Designing a nanobody against a clostridial DUF3783 protein

A glutamate stands out at this site on the DUF3783 domain-containing protein from Clostridia: it sits on a helix beside nonpolar side chains, where it can hydrogen-bond to a binder's backbone. The binder here is a 116-residue nanobody. Every structure and every effect on binding is a computational judgment, drawn from a model's view of the interface and not from measurement.

Target sequence: MGKKVLLYEFKGIRLGQVHKALEKLPFEIRVVERQEYWMTLGYLAGLEGSPALGKRYDGPGMEQEMVVFAGFVGDDIDKTLKAFRENGLAGVGLKAVLTETNKNWNSLQLFEELKKEHAQMHGK

Starting nanobody: QLQLVESGGGLVQAGGSLRLSCTASGSTVRMGWFRQGPGKEREFVAYILVDDGSTYYADSVKGRFTISRDNAKNTLYLQMNSLKSEDTAVYYCAAHGLLLQDPGVWGKGTRVTVSS

Numbering is sequential along each chain and follows no antibody scheme. The glutamate is target Glu117, which bonds to the backbone of binder Leu98 and Leu99 in the third binding loop. Next along that loop, Leu100 lies against a target strand and Asp102 pairs with target Arg85. Each variant edits the parent, meaning the best nanobody so far, and its edits carry forward only if it becomes the new parent.

1. Serine in place of Arg30, lysine in place of His96 and isoleucine in place of Leu98 are predicted to diminish binding sharply. In the parent, Arg30 rests on target Ile77, which His96 grazes, and Leu98 nestles among target Trp105, Leu110, Glu113 and Leu114. The variant cannot be placed reliably, so no new contacts show which edit does the damage.

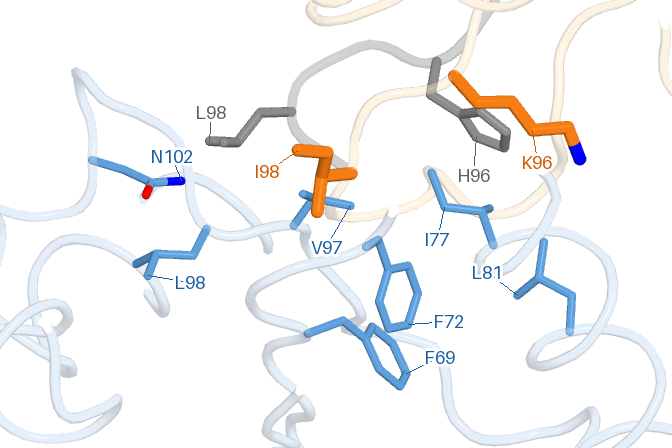
Isoleucine in place of Leu98 and lysine in place of His96 are overlaid on the parent's pose near target Ile77 and Val97, with old side chains gray, new ones orange and target residues blue. The close-ups each come from a single predicted structure, whose polar contacts are dashed; the text counts only contacts that most of the models share.

2. With leucine in place of Arg30, serine in place of Asp51 and phenylalanine in place of Tyr56, the nanobody is expected to be a weaker binder. Leu30 and Phe56 still meet target Ile77 and Val73, respectively. Ser51 touches target Glu100 but lacks the aspartate's hydrogen bonds to target Thr101, a plausible source of the loss.

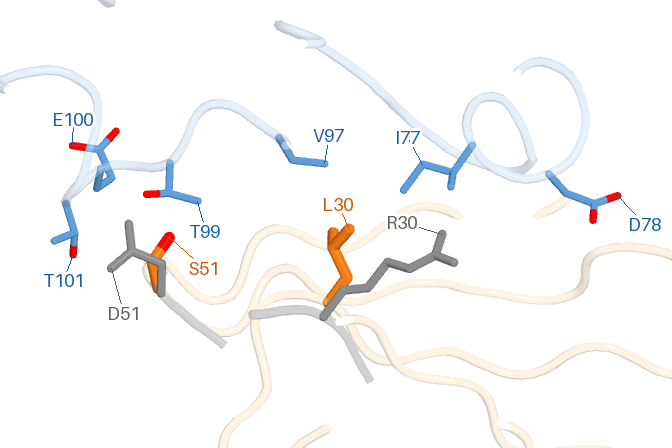
Serine in place of Asp51 and leucine in place of Arg30 appear with target Ile77, Glu100 and Thr101.

3. A variant with phenylalanine in place of Arg30 and tyrosine in place of Leu99 is much less likely to bind, by the model. The parent's Leu99 fits among target Leu94, Leu114, Glu117 and His118. A phenol ring may be too bulky there, though no dependable complex emerges to confirm this.

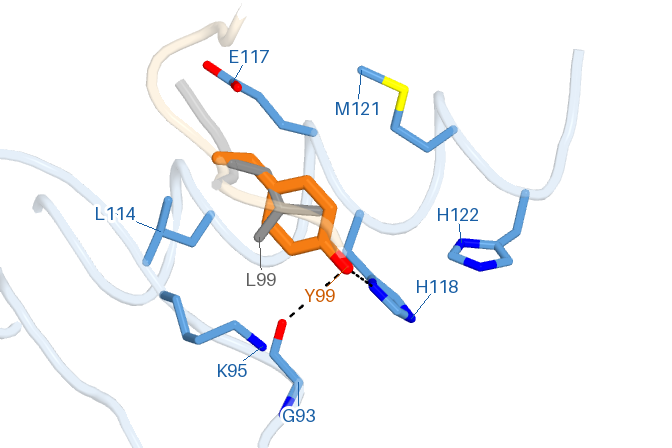
Tyrosine in place of Leu99 is shown with target Leu114, Glu117 and His118.

4. Tyrosine in place of both Leu100 and Gln101 is predicted to diminish binding greatly. Leu100 normally contacts target Phe69, Ile77 and Val97 and pairs backbones with target Lys95, while Gln101 touches target Met121. The variant's position is uncertain, but an oversized side chain at 100 could force the paired backbones apart.

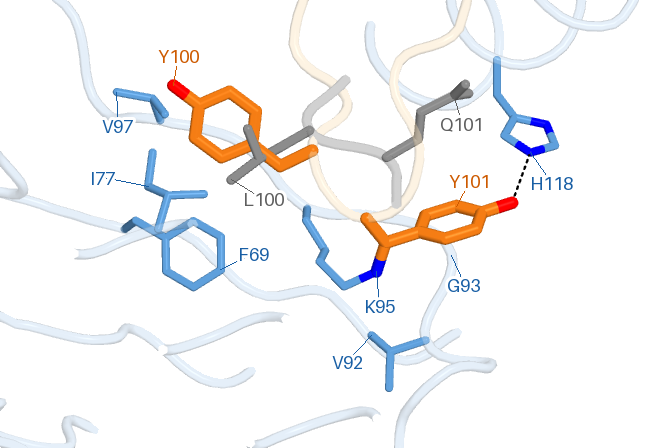
Tyrosines in place of Leu100 and Gln101 appear with target Phe69, Lys95 and Val97.

5. Valine in place of His96 and glutamate in place of Val105 are expected to make a far weaker binder. The original residues only brush target Ile77 and Met121, respectively, yet the model no longer settles on a complex. Such light contacts do not explain the result; the edits may disturb the loop's own shape.

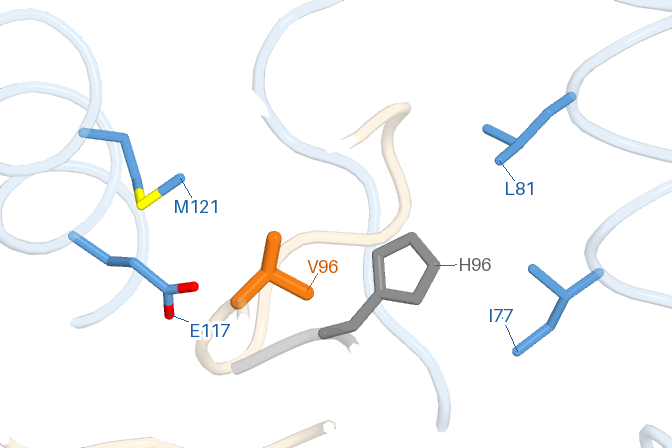
Valine in place of His96 is drawn with target Ile77 and Leu81.

6. Valine in place of Thr28, threonine in place of Gln101 and proline in place of Gly104 are predicted to boost binding, and this becomes the parent. Binder Thr101 keeps the contact with target Met121, while positions 28 and 104 have no consistent partner before or after. The contacts offer no clear cause, although proline may stiffen the loop.

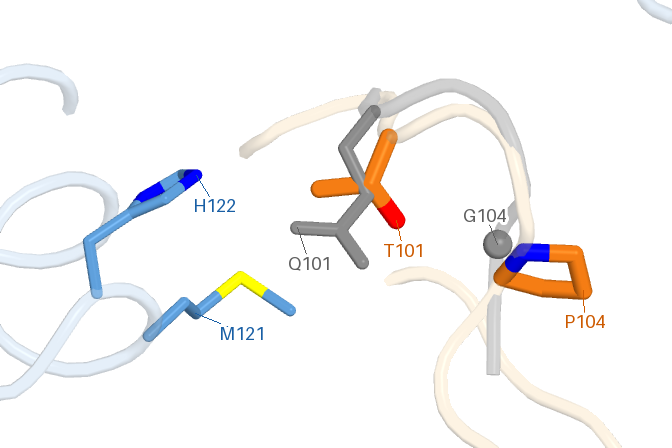
Threonine in place of Gln101 and proline in place of Gly104 appear with target Met121 and His122.

7. Isoleucine in place of Leu100 and glutamate in place of Thr101 leave predicted binding essentially unchanged, so the parent stays. Ile100 keeps the backbone bond to target Lys95 but loses target Phe69 and Ile77, while Glu101 adds a hydrogen bond to target His122. A loss and a gain may cancel, or both may be minor.

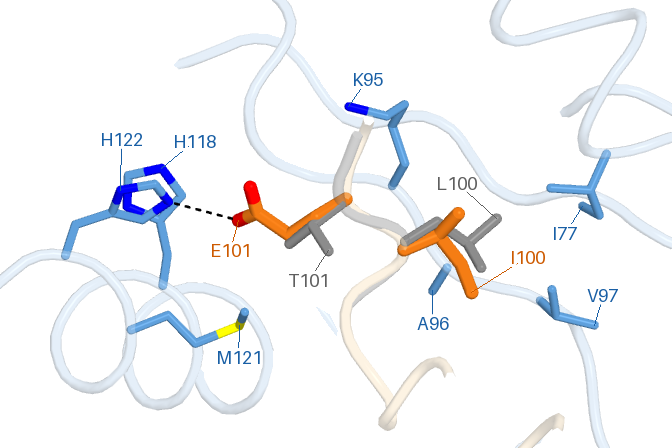
Isoleucine in place of Leu100 and glutamate in place of Thr101 appear with target Lys95, Met121 and His122.

8. With serine in place of Asp52 and aspartate in place of Pro103, the nanobody is more likely to bind, by the model, and both edits carry forward. Neither position holds a steady contact, old or new. However, binder Leu49 now meets target Val73, Ser54 bonds to the backbone of target Gly74, and Tyr56 reaches target Asp75. The benefit may thus be indirect, through better seating of the second binding loop.

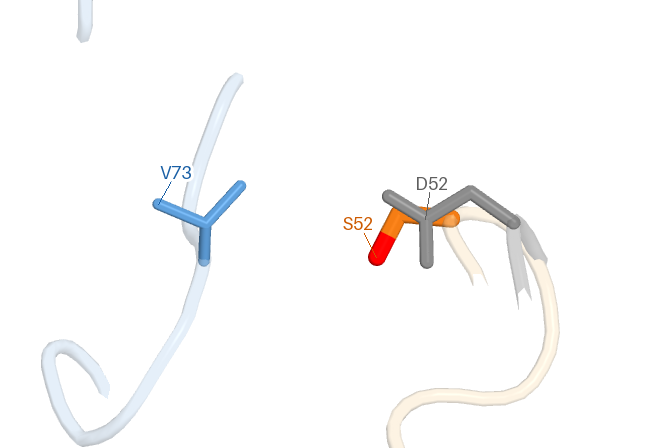
Serine in place of Asp52 is shown with target Val73.

9. Leucine in place of Val29 and tyrosine in place of Leu99 are expected to give a much weaker binder. In the parent, Val29 touches target Thr99 and Leu99 lies against the Glu117 helix. Tyrosine at 99 has now twice accompanied the loss of a credible complex, with different partner edits, which makes it the likelier cause.

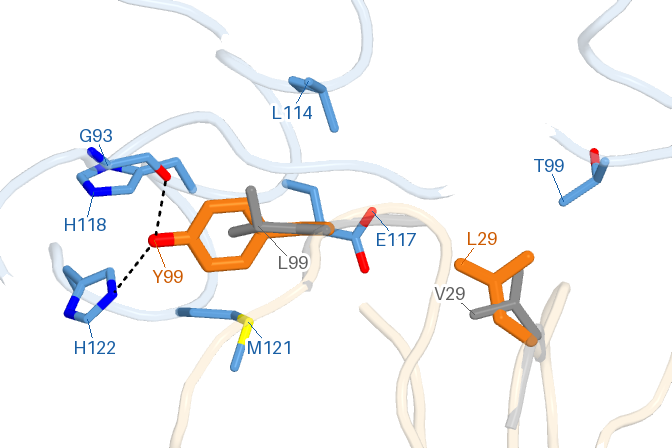
Tyrosine in place of Leu99 and leucine in place of Val29 appear with target Thr99, Leu114 and His118.

10. Lysine in place of both Tyr47 and Gly97, with phenylalanine in place of Leu99, is predicted to diminish binding severely. Lys47 forms a salt bridge with target Asp78 and Lys97 lies against target Glu117, where the old residues made only glancing contact. Phe99, however, exchanges target Leu94 and Leu114 for Gly93 and Met121. Complementary charges evidently do not ensure a gain, perhaps because the ring fits less snugly than leucine.

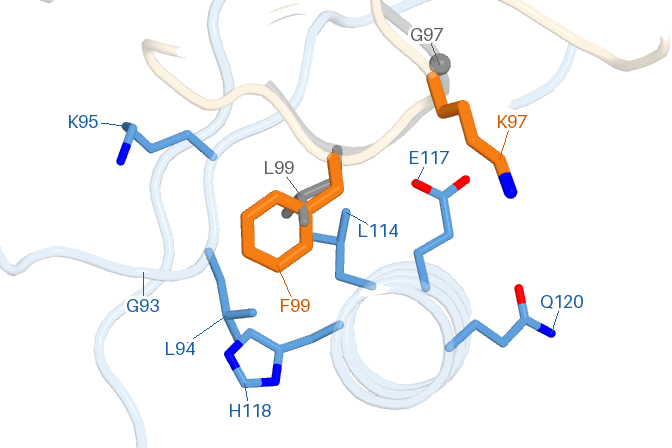
Phenylalanine in place of Leu99 and lysine in place of Gly97 appear with target Leu94, Leu114 and Glu117.

11. Aspartate in place of Leu98 and tyrosine in place of Asp102 make the nanobody far less likely to bind, by the model. No trustworthy arrangement is found. Judging from the parent, the first edit puts a charge against target Leu110 and Leu114, and the second removes the salt bridge to target Arg85. Either could be costly.

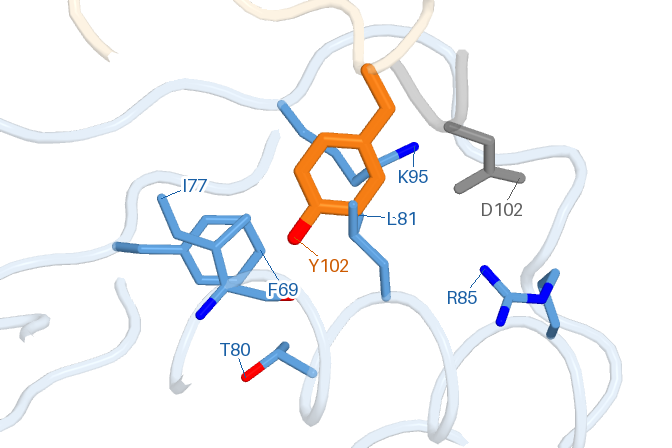
Tyrosine in place of Asp102 is overlaid on the parent's pose near target Leu81 and Arg85.

12. Histidine in place of Thr101 and glycine in place of Asp103 are expected to yield a much weaker binder. His101 still touches target Met121 and Gly103 skims target Leu81, but the nanobody shifts. Its Arg30 loses a salt bridge to target Asp78, and its Leu49 and Ser54 lose their links to target Val73 and Gly74. Glycine's flexibility may contribute, though the edits cannot be separated.

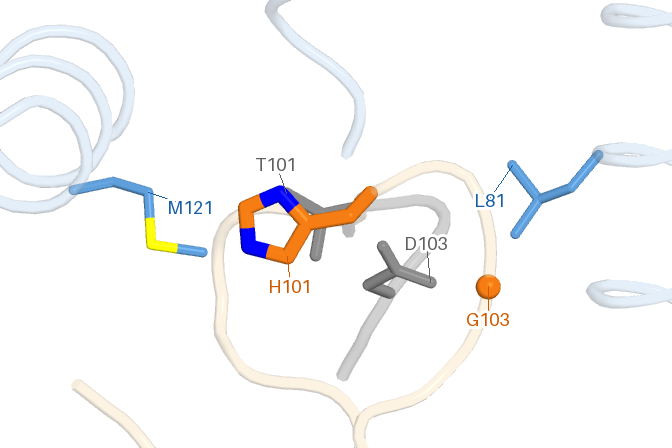
Histidine in place of Thr101 and glycine in place of Asp103 appear with target Leu81 and Met121.

13. Asparagine in place of both Val29 and Ser54, with glutamate in place of Leu100, is predicted to diminish binding steeply. The model cannot position this variant with confidence. Burying a carboxylate among target Phe69, Ile77 and Val97 is a likely penalty, and the parent's contacts from Val29 to target Thr99 and from Ser54 to target Gly74 are also at risk.

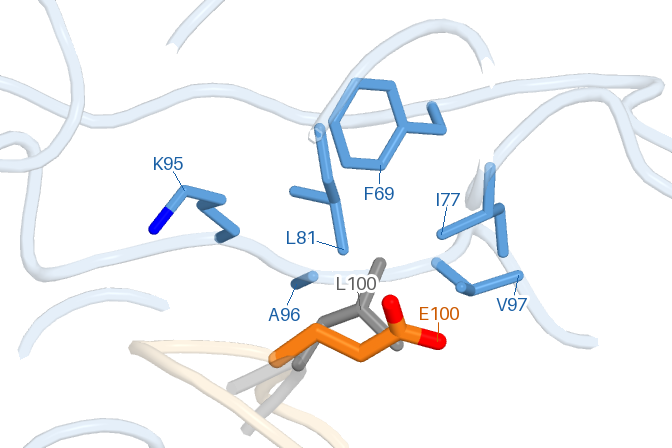
Glutamate in place of Leu100 is drawn with target Phe69, Ile77 and Val97.

14. With histidine in place of Tyr47 and glutamate in place of Asp51, the variant is expected to be a stronger binder and becomes the parent. Where tyrosine only grazed target Asp78, His47 hydrogen-bonds to the backbone of target Gly74. Glu51 keeps the bond to the backbone of target Glu100, despite their like charges. Binder Leu49 also gains target Phe72 and Ile77, so the improvement may combine a new bond with broader nonpolar contact.

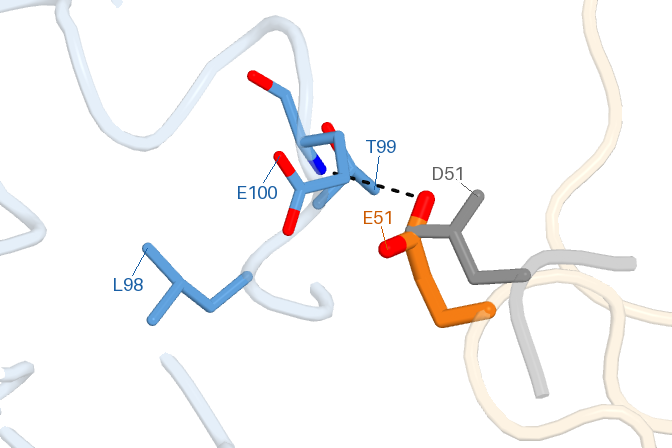
Glutamate in place of Asp51 is shown with target Thr99 and Glu100.

15. Aspartate in place of both Glu51 and Ser52, with glutamate in place of Pro104, leaves the nanobody much less likely to bind, by the model. Asp51 loses the hydrogen bond yet stays near the charge of target Glu100, and binder Leu49 lets go of target Phe72 and Ile77. Contacts at 52 and 104 remain faint or absent, though extra negative charge near an acidic surface and loss of the proline may also hurt.

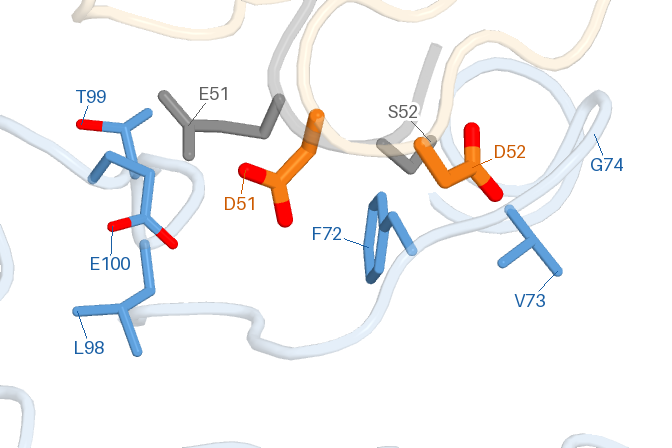
Aspartates in place of Glu51 and Ser52 appear with target Phe72, Val73 and Glu100.

16. Tyrosine in place of Arg30 and histidine in place of Leu99 are predicted to diminish binding greatly. Tyr30 still meets target Ile77 but cannot form the salt bridge to target Asp78. His99 bonds to the backbone of target Gly93 but leaves target Leu94, and both backbone bonds from the loop to target Glu117 disappear. The new bond seems poor compensation.

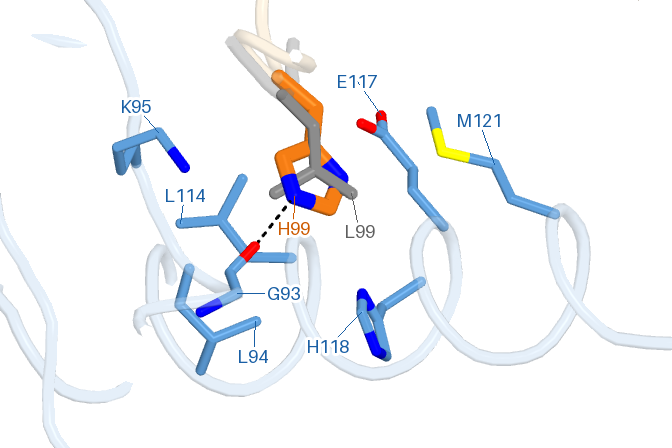
Histidine in place of Leu99 is drawn with target Gly93, Leu94 and Glu117.

17. Isoleucine in place of Glu51, phenylalanine in place of Ser52 and threonine in place of Leu98 are expected to produce a far weaker binder. With no reliable complex, the reasons are inferred from the parent. Isoleucine's side chain cannot hydrogen-bond to target Glu100, phenylalanine may crowd target Phe72 and Val73, and threonine offers less nonpolar surface to target Leu110 and Leu114.

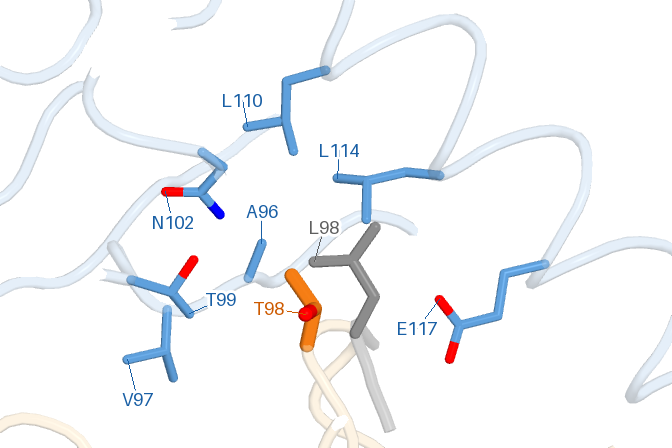
Threonine in place of Leu98 is shown with target Leu110, Leu114 and Glu117.

18. Given aspartate in place of Glu51 and valine in place of Leu99, the nanobody is less likely to bind, by the model. Val99 preserves the backbone bond to target Glu117 but falls short of target Leu94. Asp51 keeps its bond to target Glu100, yet binder Leu49 again loses target Phe72 and Ile77. Either shortened side chain could account for the decline.

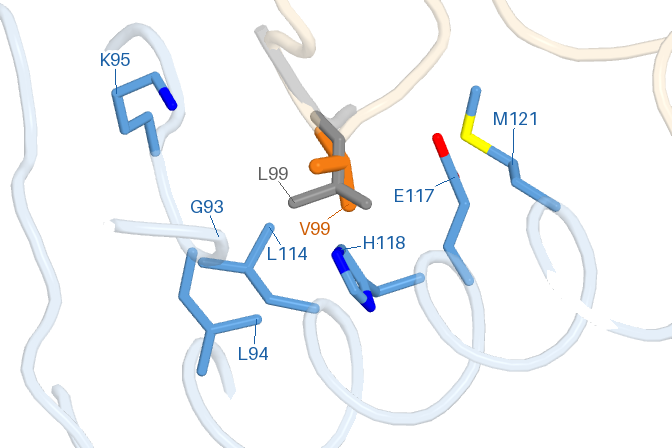
Valine in place of Leu99 is drawn with target Leu94, Leu114 and His118.

19. Valine in place of Leu49, proline in place of Ser54 and aspartate in place of Gly97 are predicted to diminish binding sharply. The variant finds no convincing placement. Valine probably covers less of target Phe72, Val73 and Ile77, proline cannot donate a hydrogen bond to target Gly74, and aspartate would bring a like charge toward target Glu117.

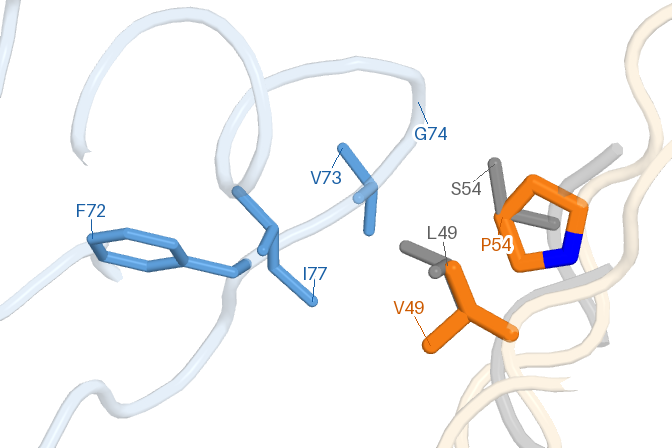
Valine in place of Leu49 and proline in place of Ser54 appear with target Phe72, Val73, Gly74 and Ile77.

The best design is variant 14, which has a confidently modelled interface and is expected to be a much stronger binder than the start. It carries Val28, Thr101 and Pro104 from variant 6, Ser52 and Asp103 from variant 8, and its own His47 and Glu51.

Final nanobody: QLQLVESGGGLVQAGGSLRLSCTASGSVVRMGWFRQGPGKEREFVAHILVESGSTYYADSVKGRFTISRDNAKNTLYLQMNSLKSEDTAVYYCAAHGLLLTDDPVWGKGTRVTVSS

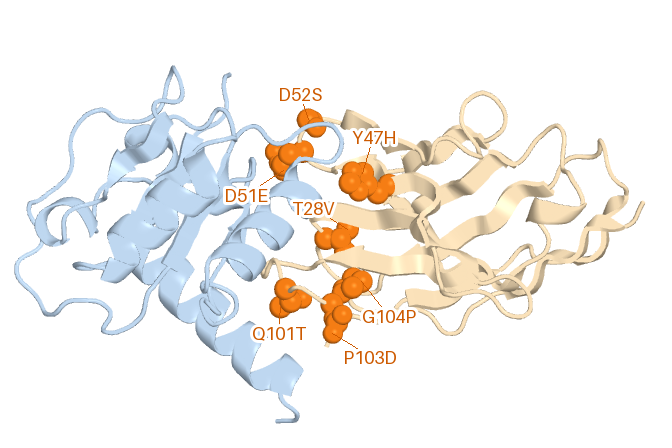
The final complex shows the target in pale blue and the binder in pale orange, with side chains that differ from the start as orange spheres.

The predictions favor an interface built on three binder leucines. Leu98 covers target Leu110 and Leu114, Leu99 reaches target Leu94, and both present their backbone to target Glu117. Leu100 pairs its backbone with target Lys95, and isoleucine appears tolerable there, at least alongside Glu101. Two salt bridges flank this core, from binder Arg30 to target Asp78 and from binder Asp102 to target Arg85.

At the neighboring patch, the favored design sets Leu49 against target Phe72, Val73 and Ile77, while His47, Ser54 and Tyr56 supply hydrogen bonds to target Gly74 and Asp75. Its Glu51 reaches the backbone of target Glu100. Because the edits come in groups, each single-position preference remains an inference. Taken together, the predictions argue against rings at binder positions 99 and 100, polar or charged side chains among the three leucines, and giving up either salt bridge. They also favor caution at loop positions such as 96, 103 and 104, which hardly meet the target but may hold the leucines in place.